The target is a glycosyl hydrolase family 32 C-terminal domain-containing protein from Pedosphaera parvula. The site is a patch of strands and adjoining loops, where hydrophobic side chains lie beside polar and charged ones.

Target sequence: MLHKGQDAWTNRVLKANEVLPLEPSGRLFHIKAEVEIPEGARLTFNIRGIPVVLTPKSIESGTGPVSVMGRIKSVEILVDRASIEAFVNEGEISSTRFVLPNENGLSVKADGGSVTIQSLSVYTLNSAWKDGIGD

The starting design, a 70-residue minibinder: GLEIDISIDDFARILQENEDKFSVTQIRAWREGGFRMHLFRVQDKKNPEYSFNILVERDPKTRRLLVRVL

Predicted structure:
Amino acid sequence: MLHKGQDAWTNRVLKANEVLPLEPSGRLFHIKAEVEIPEGARLTFNIRGIPVVLTPKSIESGTGPVSVMGRIKSVEILVDRASIEAFVNEGEISSTRFVLPNENGLSVKADGGSVTIQSLSVYTLNSAWKDGIGD
Amino acid sequence: GLEIDISIDDFARILQENEDKFSVTQIRAWREGGFRMHLFRVQDKKNPEYSFNILVERDPKTRRLLVRVL
Repeated sequence: MLHKGQDAWTNRVLKANEVLPLEPSGRLFHIKAEVEIPEGARLTFNIRGIPVVLTPKSIESGTGPVSVMGRIKSVEILVDRASIEAFVNEGEISSTRFVLPNENGLSVKADGGSVTIQSLSVYTLNSAWKDGIGD
Repeated sequence: GLEIDISIDDFARILQENEDKFSVTQIRAWREGGFRMHLFRVQDKKNPEYSFNILVERDPKTRRLLVRVL
């Protein structure tokens, strides 16, 4: 109900260096993804010009890498006006950056190898969303 | 200790204005009584032995943070 629109992808393989545009405009996002990132590969969400980088075992959003015990299987990213909060493997770890992005748009890119996006949903929010999403 | 009540926007701006001098690393994040808590280490990039921690308490119902220097 609070979401303005939704885009979804399933079983989308990104080749190395391939960029998948998700939303060319907008500032507030709720991103949910299930991913398979092989060794040597990375998946980078470009969130209004701010990178959130996933490796097979870690996430980096600008406040140092944080690692899971096993491998990254899923990520949920909440994009607010002044913060980006990422939660990995249904909350096993999180990485938060307080930041004022200066671009619009959202995309995701694979590097170092192919990355499988088993599922990806992007909800673009409008100005009606005043509070952060509660966890 | 110093404790500051500040908007998320202003806090983000302060961090951005000082990112050439200090690095910020998230040490821990957790939930406590409905608040999101963040422990960050702030470290001088040129003098890494100079560092301190800050505790950031985020109320999800407002856009305010309570920031404590530890």

All structures and binding outcomes here are computed rather than measured. Each mutant is built on the best design so far, called the incumbent, and mutations always refer to the binder.

## Mutant 1: A12G, V24F, T25I, R58F

In helix 1, A12 rests against target F98, V99 and L100. In strand 2, V24 and T25 graze the loop around target T63. In strand 4, R58 forms salt bridges with target D80 and E85 and a hydrogen bond with S83.

Versus the incumbent, this mutant is probably a far weaker binder. No reliable pose emerges. Losing the salt bridges could explain this, but four simultaneous mutations obscure the cause.

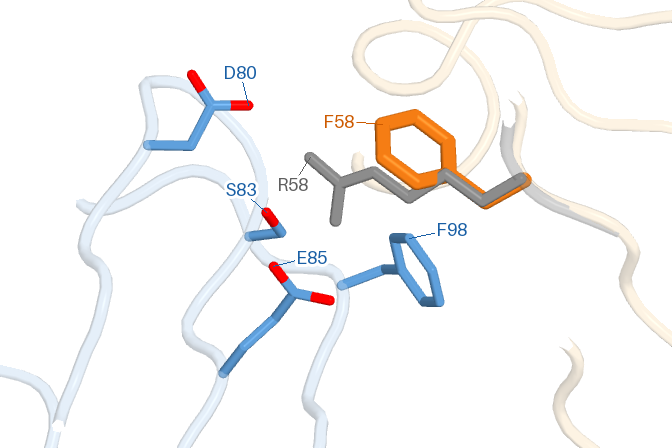
R58F on the incumbent's pose near target D80, S83, E85 and F98, with the old side chain gray, the new orange and target residues blue. The close-ups each come from a single predicted structure, whose polar contacts are dashed; only those that persist from model to model count as bonds in the text.

## Mutant 2: I8T, Q16K, V24T, L65K

Both I8 (helix 1) and L65 (strand 5) contact target F98, and I8 also meets target A82. Q16 (helix 1) and V24 only brush the target.

All told, this mutant is predicted to bind more weakly. It sits differently, with none of the new residues in steady contact. Lysine at 65 may be a poor substitute for a hydrophobic partner.

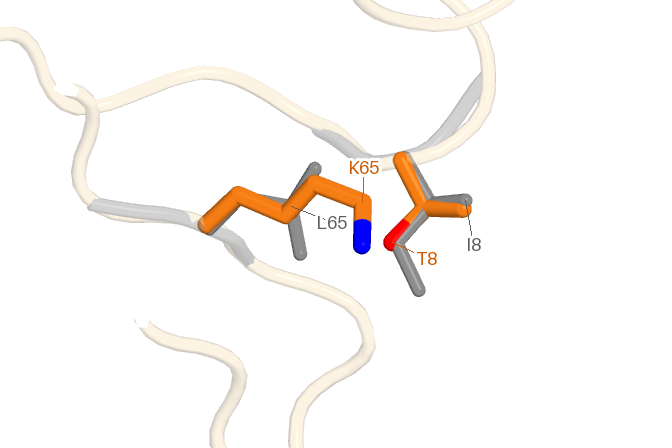
I8T and L65K, with the incumbent laid onto the new pose.

## Mutant 3: F40V

F40, in strand 3, lies against target T63 and F98. The F40V mutant is expected to bind much less strongly, and it cannot be placed reliably. Valine keeps the hydrophobicity but is probably too short to fill the ring's space.

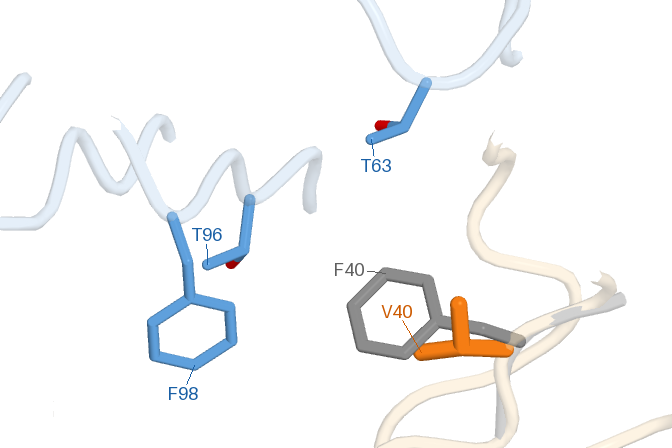
F40V on the incumbent's pose, near target T63, T96 and F98.

## Mutant 4: F11Y, Q16K, E19G, R31T

In helix 1, F11 contacts target F98, Q16 grazes target L100, and E19 pairs with target R97. R31, in strand 2, skims target D135.

Against the incumbent, this mutant is modelled as the weaker binder. In an altered pose, only Y11 of the four holds a steady contact, still with target F98. The lost salt bridge may contribute, as may glycine's tendency to loosen helices.

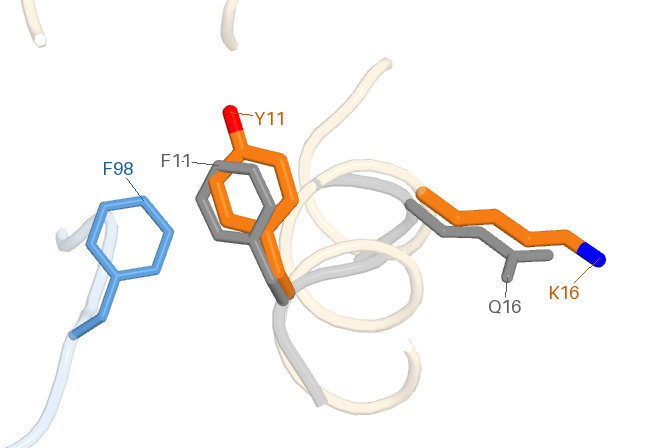
F11Y and Q16K with target F98, the incumbent laid onto the new pose.

## Mutant 5: F11M

Here F11, a neighbour of target F98, changes alone. Overall, predicted binding is far weaker. Methionine still reaches that ring, but binder H38 loses contact with it. A flexible chain may support this cluster less well than a rigid aromatic one.

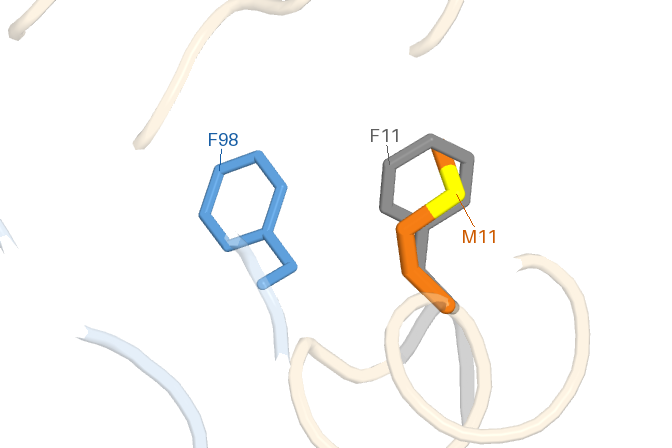
F11M beside target F98.

## Mutant 6: I8T

I8, which touches target A82 and F98, becomes a smaller, more polar residue. The I8T mutant is expected to bind more strongly, and it becomes the incumbent.

Threonine keeps both contacts, and binder R36 gains one with target F87. A hydroxyl may suit a spot near target D80, though the contacts do not establish this. Mutant 2's decline therefore probably involves its other mutations.

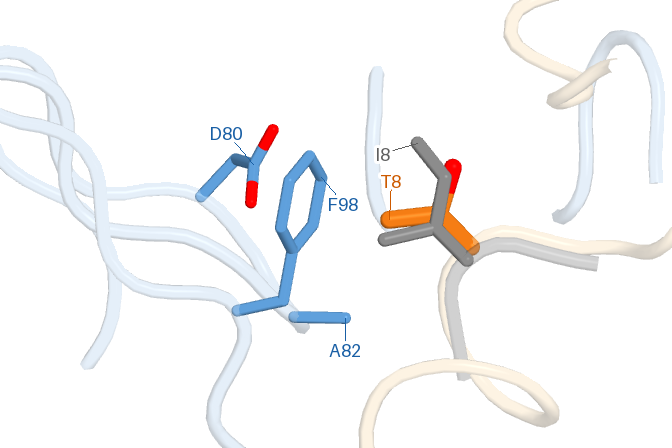
I8T near target D80, A82 and F98.

## Mutant 7: Q16N

In the new incumbent, Q16 contacts target V99 and L100 and hydrogen-bonds to the latter's backbone. Versus that design, Q16N is predicted to be an equally good binder and is not kept. The shorter amide merely brushes target V99, suggesting those contacts add little.

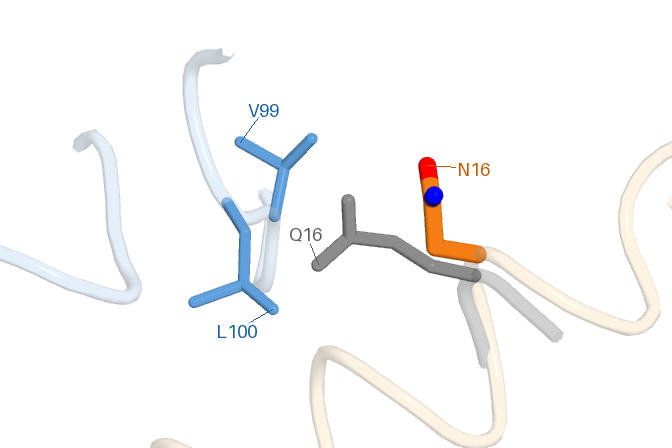
Q16N near target V99 and L100.

## Mutant 8: R63S

R63, in strand 5, leans on target W129 and hydrogen-bonds to the backbone of target I133. All told, computed binding is about the same. Serine makes no steady contact, and binder T8 and Q16 lose some packing, so these interactions appear dispensable here.

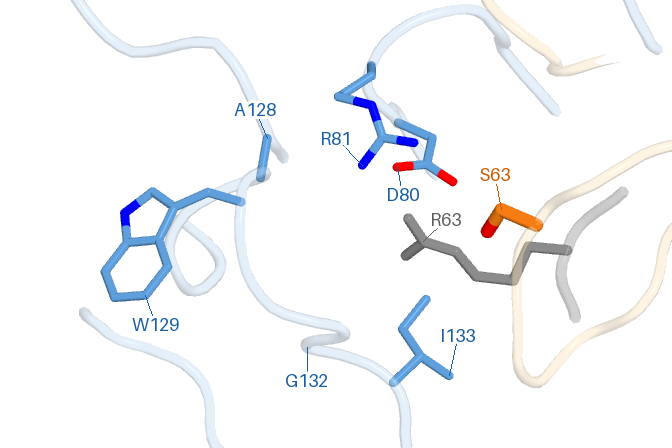
R63S near target D80, R81, W129 and I133.

## Mutant 9: R13Q

R13, in helix 1, lies against target L100. The R13Q mutant is expected to bind about as strongly. Glutamine preserves the contact, which suggests that arginine contributes through its carbon chain more than its charge.

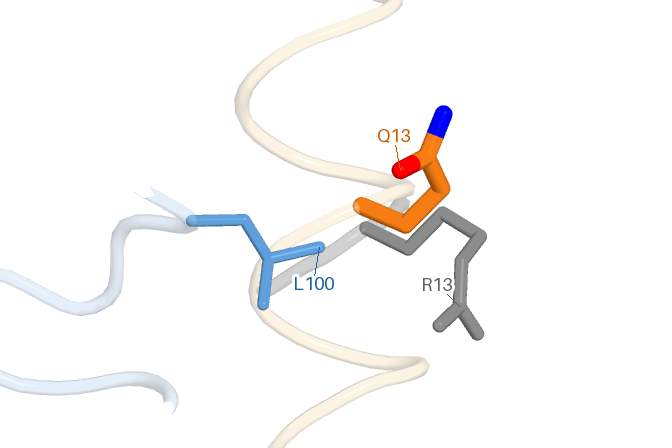
R13Q beside target L100.

## Mutant 10: L2I, Q16D, R58W, T62K

Loop residues L2 and T62 have no steady target partners. Q16 contacts target V99 and L100, while R58 engages target S83, E85 and F98.

Versus the incumbent, this mutant is predicted to be a far weaker binder, and its pose is uncertain. As in mutant 1, an aromatic replaces R58 beside acidic target residues, a plausible cause that neither mutant isolates.

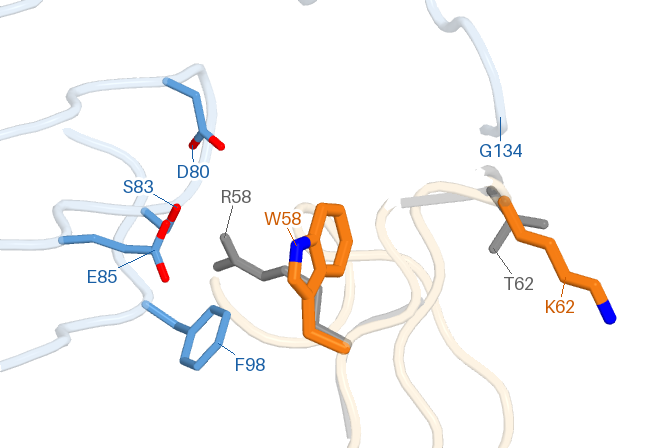
R58W and T62K on the incumbent's pose, near target D80, S83, E85 and F98.

## Mutant 11: Q26L

Q26, in strand 2, pairs backbone to backbone with target T63 and hydrogen-bonds to the backbones of target S94 and T96. Overall, Q26L binds more weakly in the model.

The backbone pairing survives, leucine contacts target S95, and binder H38 gains a hydrogen bond to target T96. These gains apparently cannot replace the amide's bonds, which a hydrocarbon cannot make.

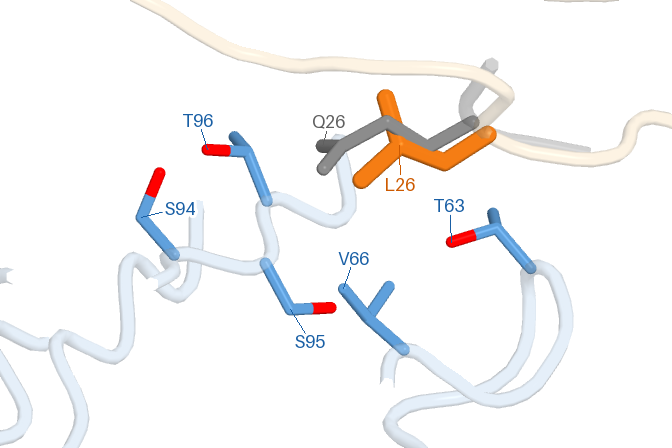
Q26L near target T63, S94, S95 and T96.

## Mutant 12: R13A

R13, alongside target L100, is now trimmed to a methyl group. The R13A mutant is expected to bind much less strongly, with no dependable pose. Since glutamine is tolerated, this position probably needs enough length to cover the target leucine.

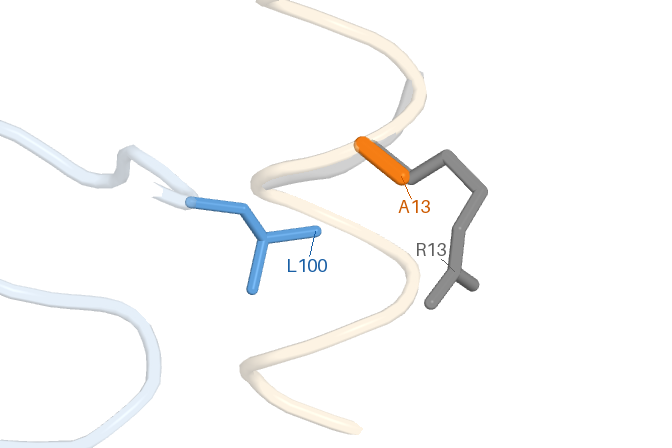
R13A on the incumbent's pose, beside target L100.

## Mutant 13: T62L

T62 sits in a loop without steady target contact. Against the incumbent, T62L is modelled as an equally good binder. Binder R63 picks up target R81, but the leucine finds no partner, which likely explains the tie.

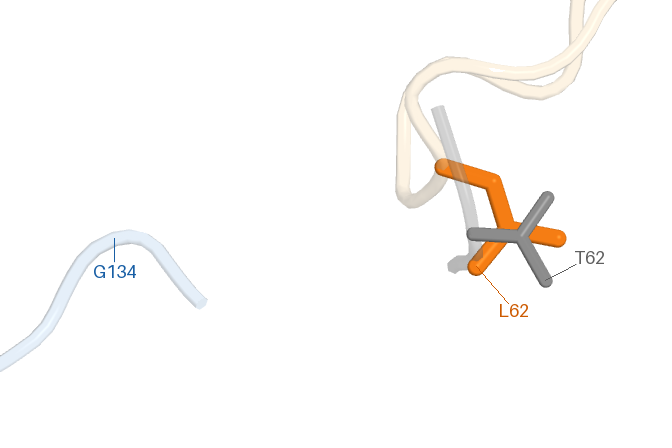
T62L near target G134.

## Mutant 14: F11Y

F11, against target F98, gains a hydroxyl. All told, predicted binding hardly differs. Tyrosine keeps the contact, although binder Q16 releases target V99 and L100. Set beside F11M, this suggests that the aromatic ring is what counts.

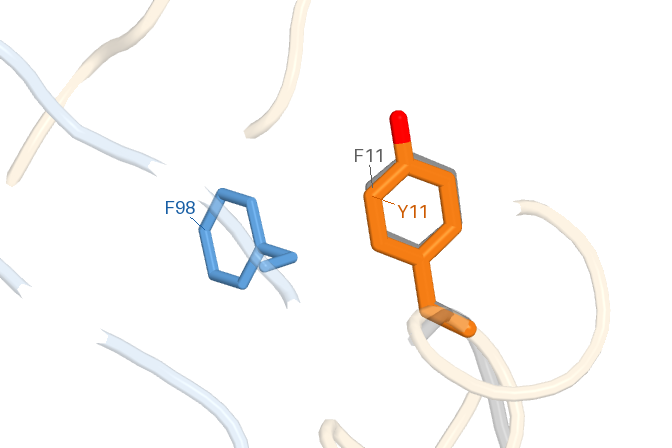
F11Y beside target F98.

## Mutant 15: D9L, Q16N, H38N, S51F

D9, in helix 1, forms a salt bridge with target R81 and touches target L100. Q16 contacts target V99 and L100, and H38 (strand 3) meets target T96 and F98. S51 (strand 4) has no steady target partner.

This mutant is expected to bind more strongly, so all four mutations join I8T in the incumbent. L9 now rests on target A82, N16 on target L100 and N38 on target T96. F51 stays free, and binder R58 leaves target F98. Leucine's hydrophobic contact may help, but the credit cannot be assigned, and Q16N alone is neutral.

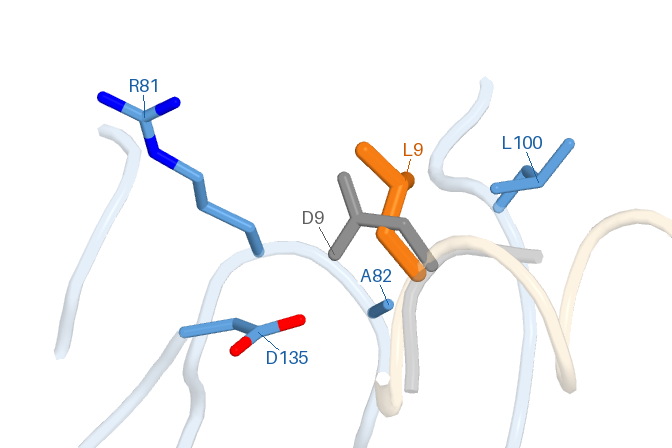
D9L near target R81, A82, L100 and D135.

## Mutant 16: T8R, T25Q, Q26T, R63D

T8 contacts target A82 and F98, T25 grazes target T63, and Q26 bonds to target T63, S94 and T96. R63 now forms salt bridges with target D80 and E85.

Versus the incumbent, this mutant is predicted to be a far weaker binder. R8 pairs with target D80 and Q25 stays marginal, while T26 holds target T63 but gives up S94 and T96. D63 loses both bridges. Placing an acid near acids and removing the amide at 26 may both cost something.

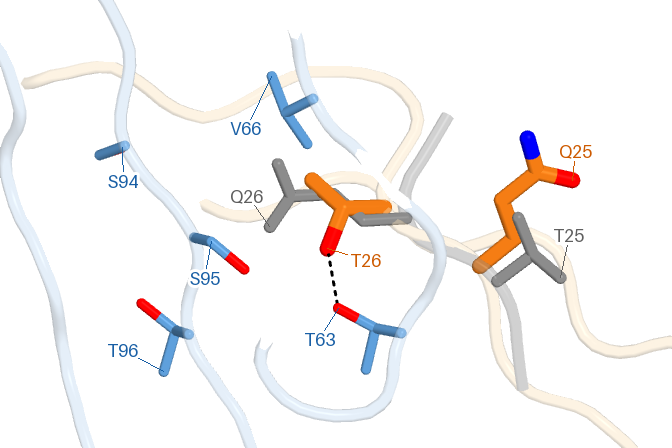
Q26T and T25Q near target T63, V66, S94 and T96.

## Mutant 17: V56W

V56, in strand 4, abuts target F98. Overall, computed binding is far weaker for V56W. Tryptophan reaches target T96 and F98, but the pose shifts, and binder L9, A12 and L65 lose target A82, V99 and F98, respectively. The large ring probably crowds an already filled space.

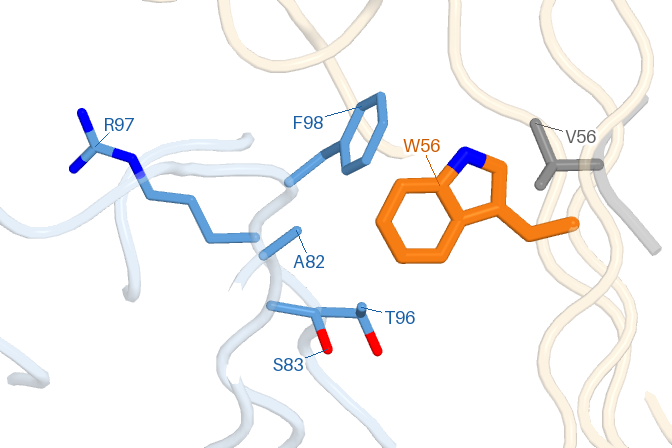
V56W near target A82, T96 and F98.

## Mutant 18: T25Y

T25 only skims target T63. The T25Y mutant is expected to bind about as strongly. Tyrosine makes the same glancing contact, so its extra surface apparently goes unused.

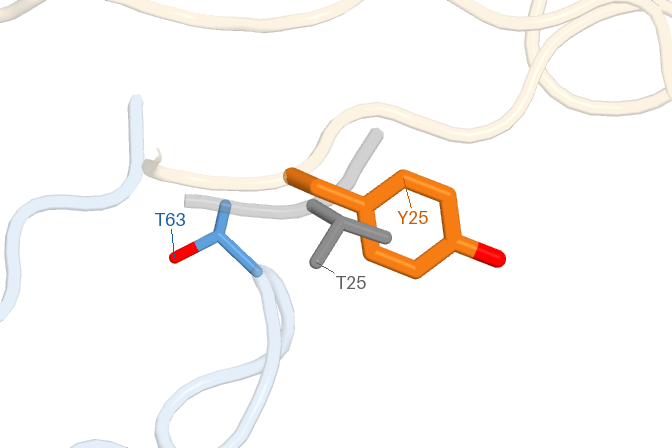
T25Y beside target T63.

## Mutant 19: L15K

L15, in helix 1, lightly touches target F98. Against the incumbent, L15K is modelled as a far weaker binder, with no reliable pose. So slight a contact does not explain this; the charge may disturb the binder's own packing or the nearby hydrophobic cluster.

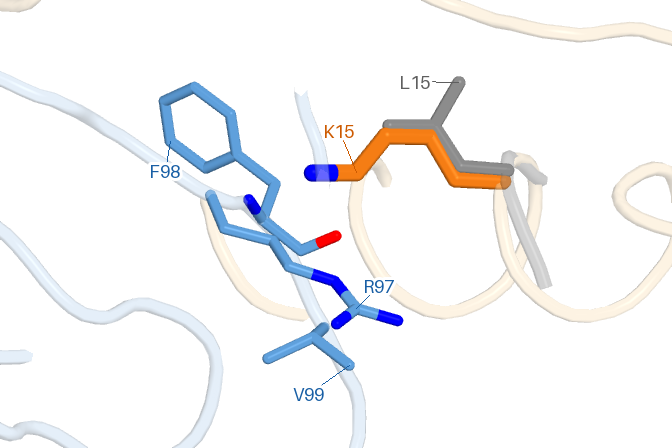
L15K on the incumbent's pose, near target R97, F98 and V99.

## The final design

The best design is mutant 15, carrying I8T, D9L, Q16N, H38N and S51F. Its modelled interface is confident, and its predicted binding is far stronger than the starting design's.

Final sequence: GLEIDISTLDFARILNENEDKFSVTQIRAWREGGFRMNLFRVQDKKNPEYFFNILVERDPKTRRLLVRVL

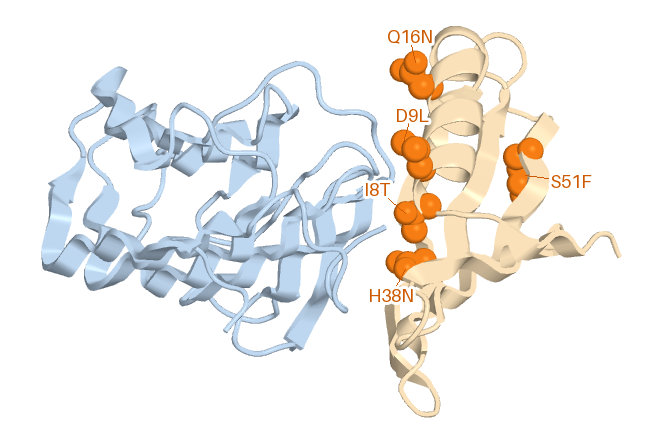
The final complex, with the target pale blue, the binder pale orange and side chains that differ from the start as orange spheres.

The predictions favor a close-fitting, largely hydrophobic pocket around target F98. On the binder, that means aromatic rings at 11 and 40, a compact valine at 56 and threonine at 8, supported by A12, L15 and L65. Position 13 needs a long side chain against target L100, charged or not.

Around this core, they favor glutamine at binder position 26 to bond with the target's backbone, and arginines facing target D80 and E85. Binder R36, R58 and R63 fill that role, although R58 is never tested alone and R63 is replaceable in an earlier incumbent. Binder positions 16, 25 and 62 tolerate the single substitutions tried. The predictions argue against removing either ring, enlarging 56 to tryptophan, trimming 13 to alanine, putting lysine at 15 or replacing the amide at 26 with a hydrocarbon.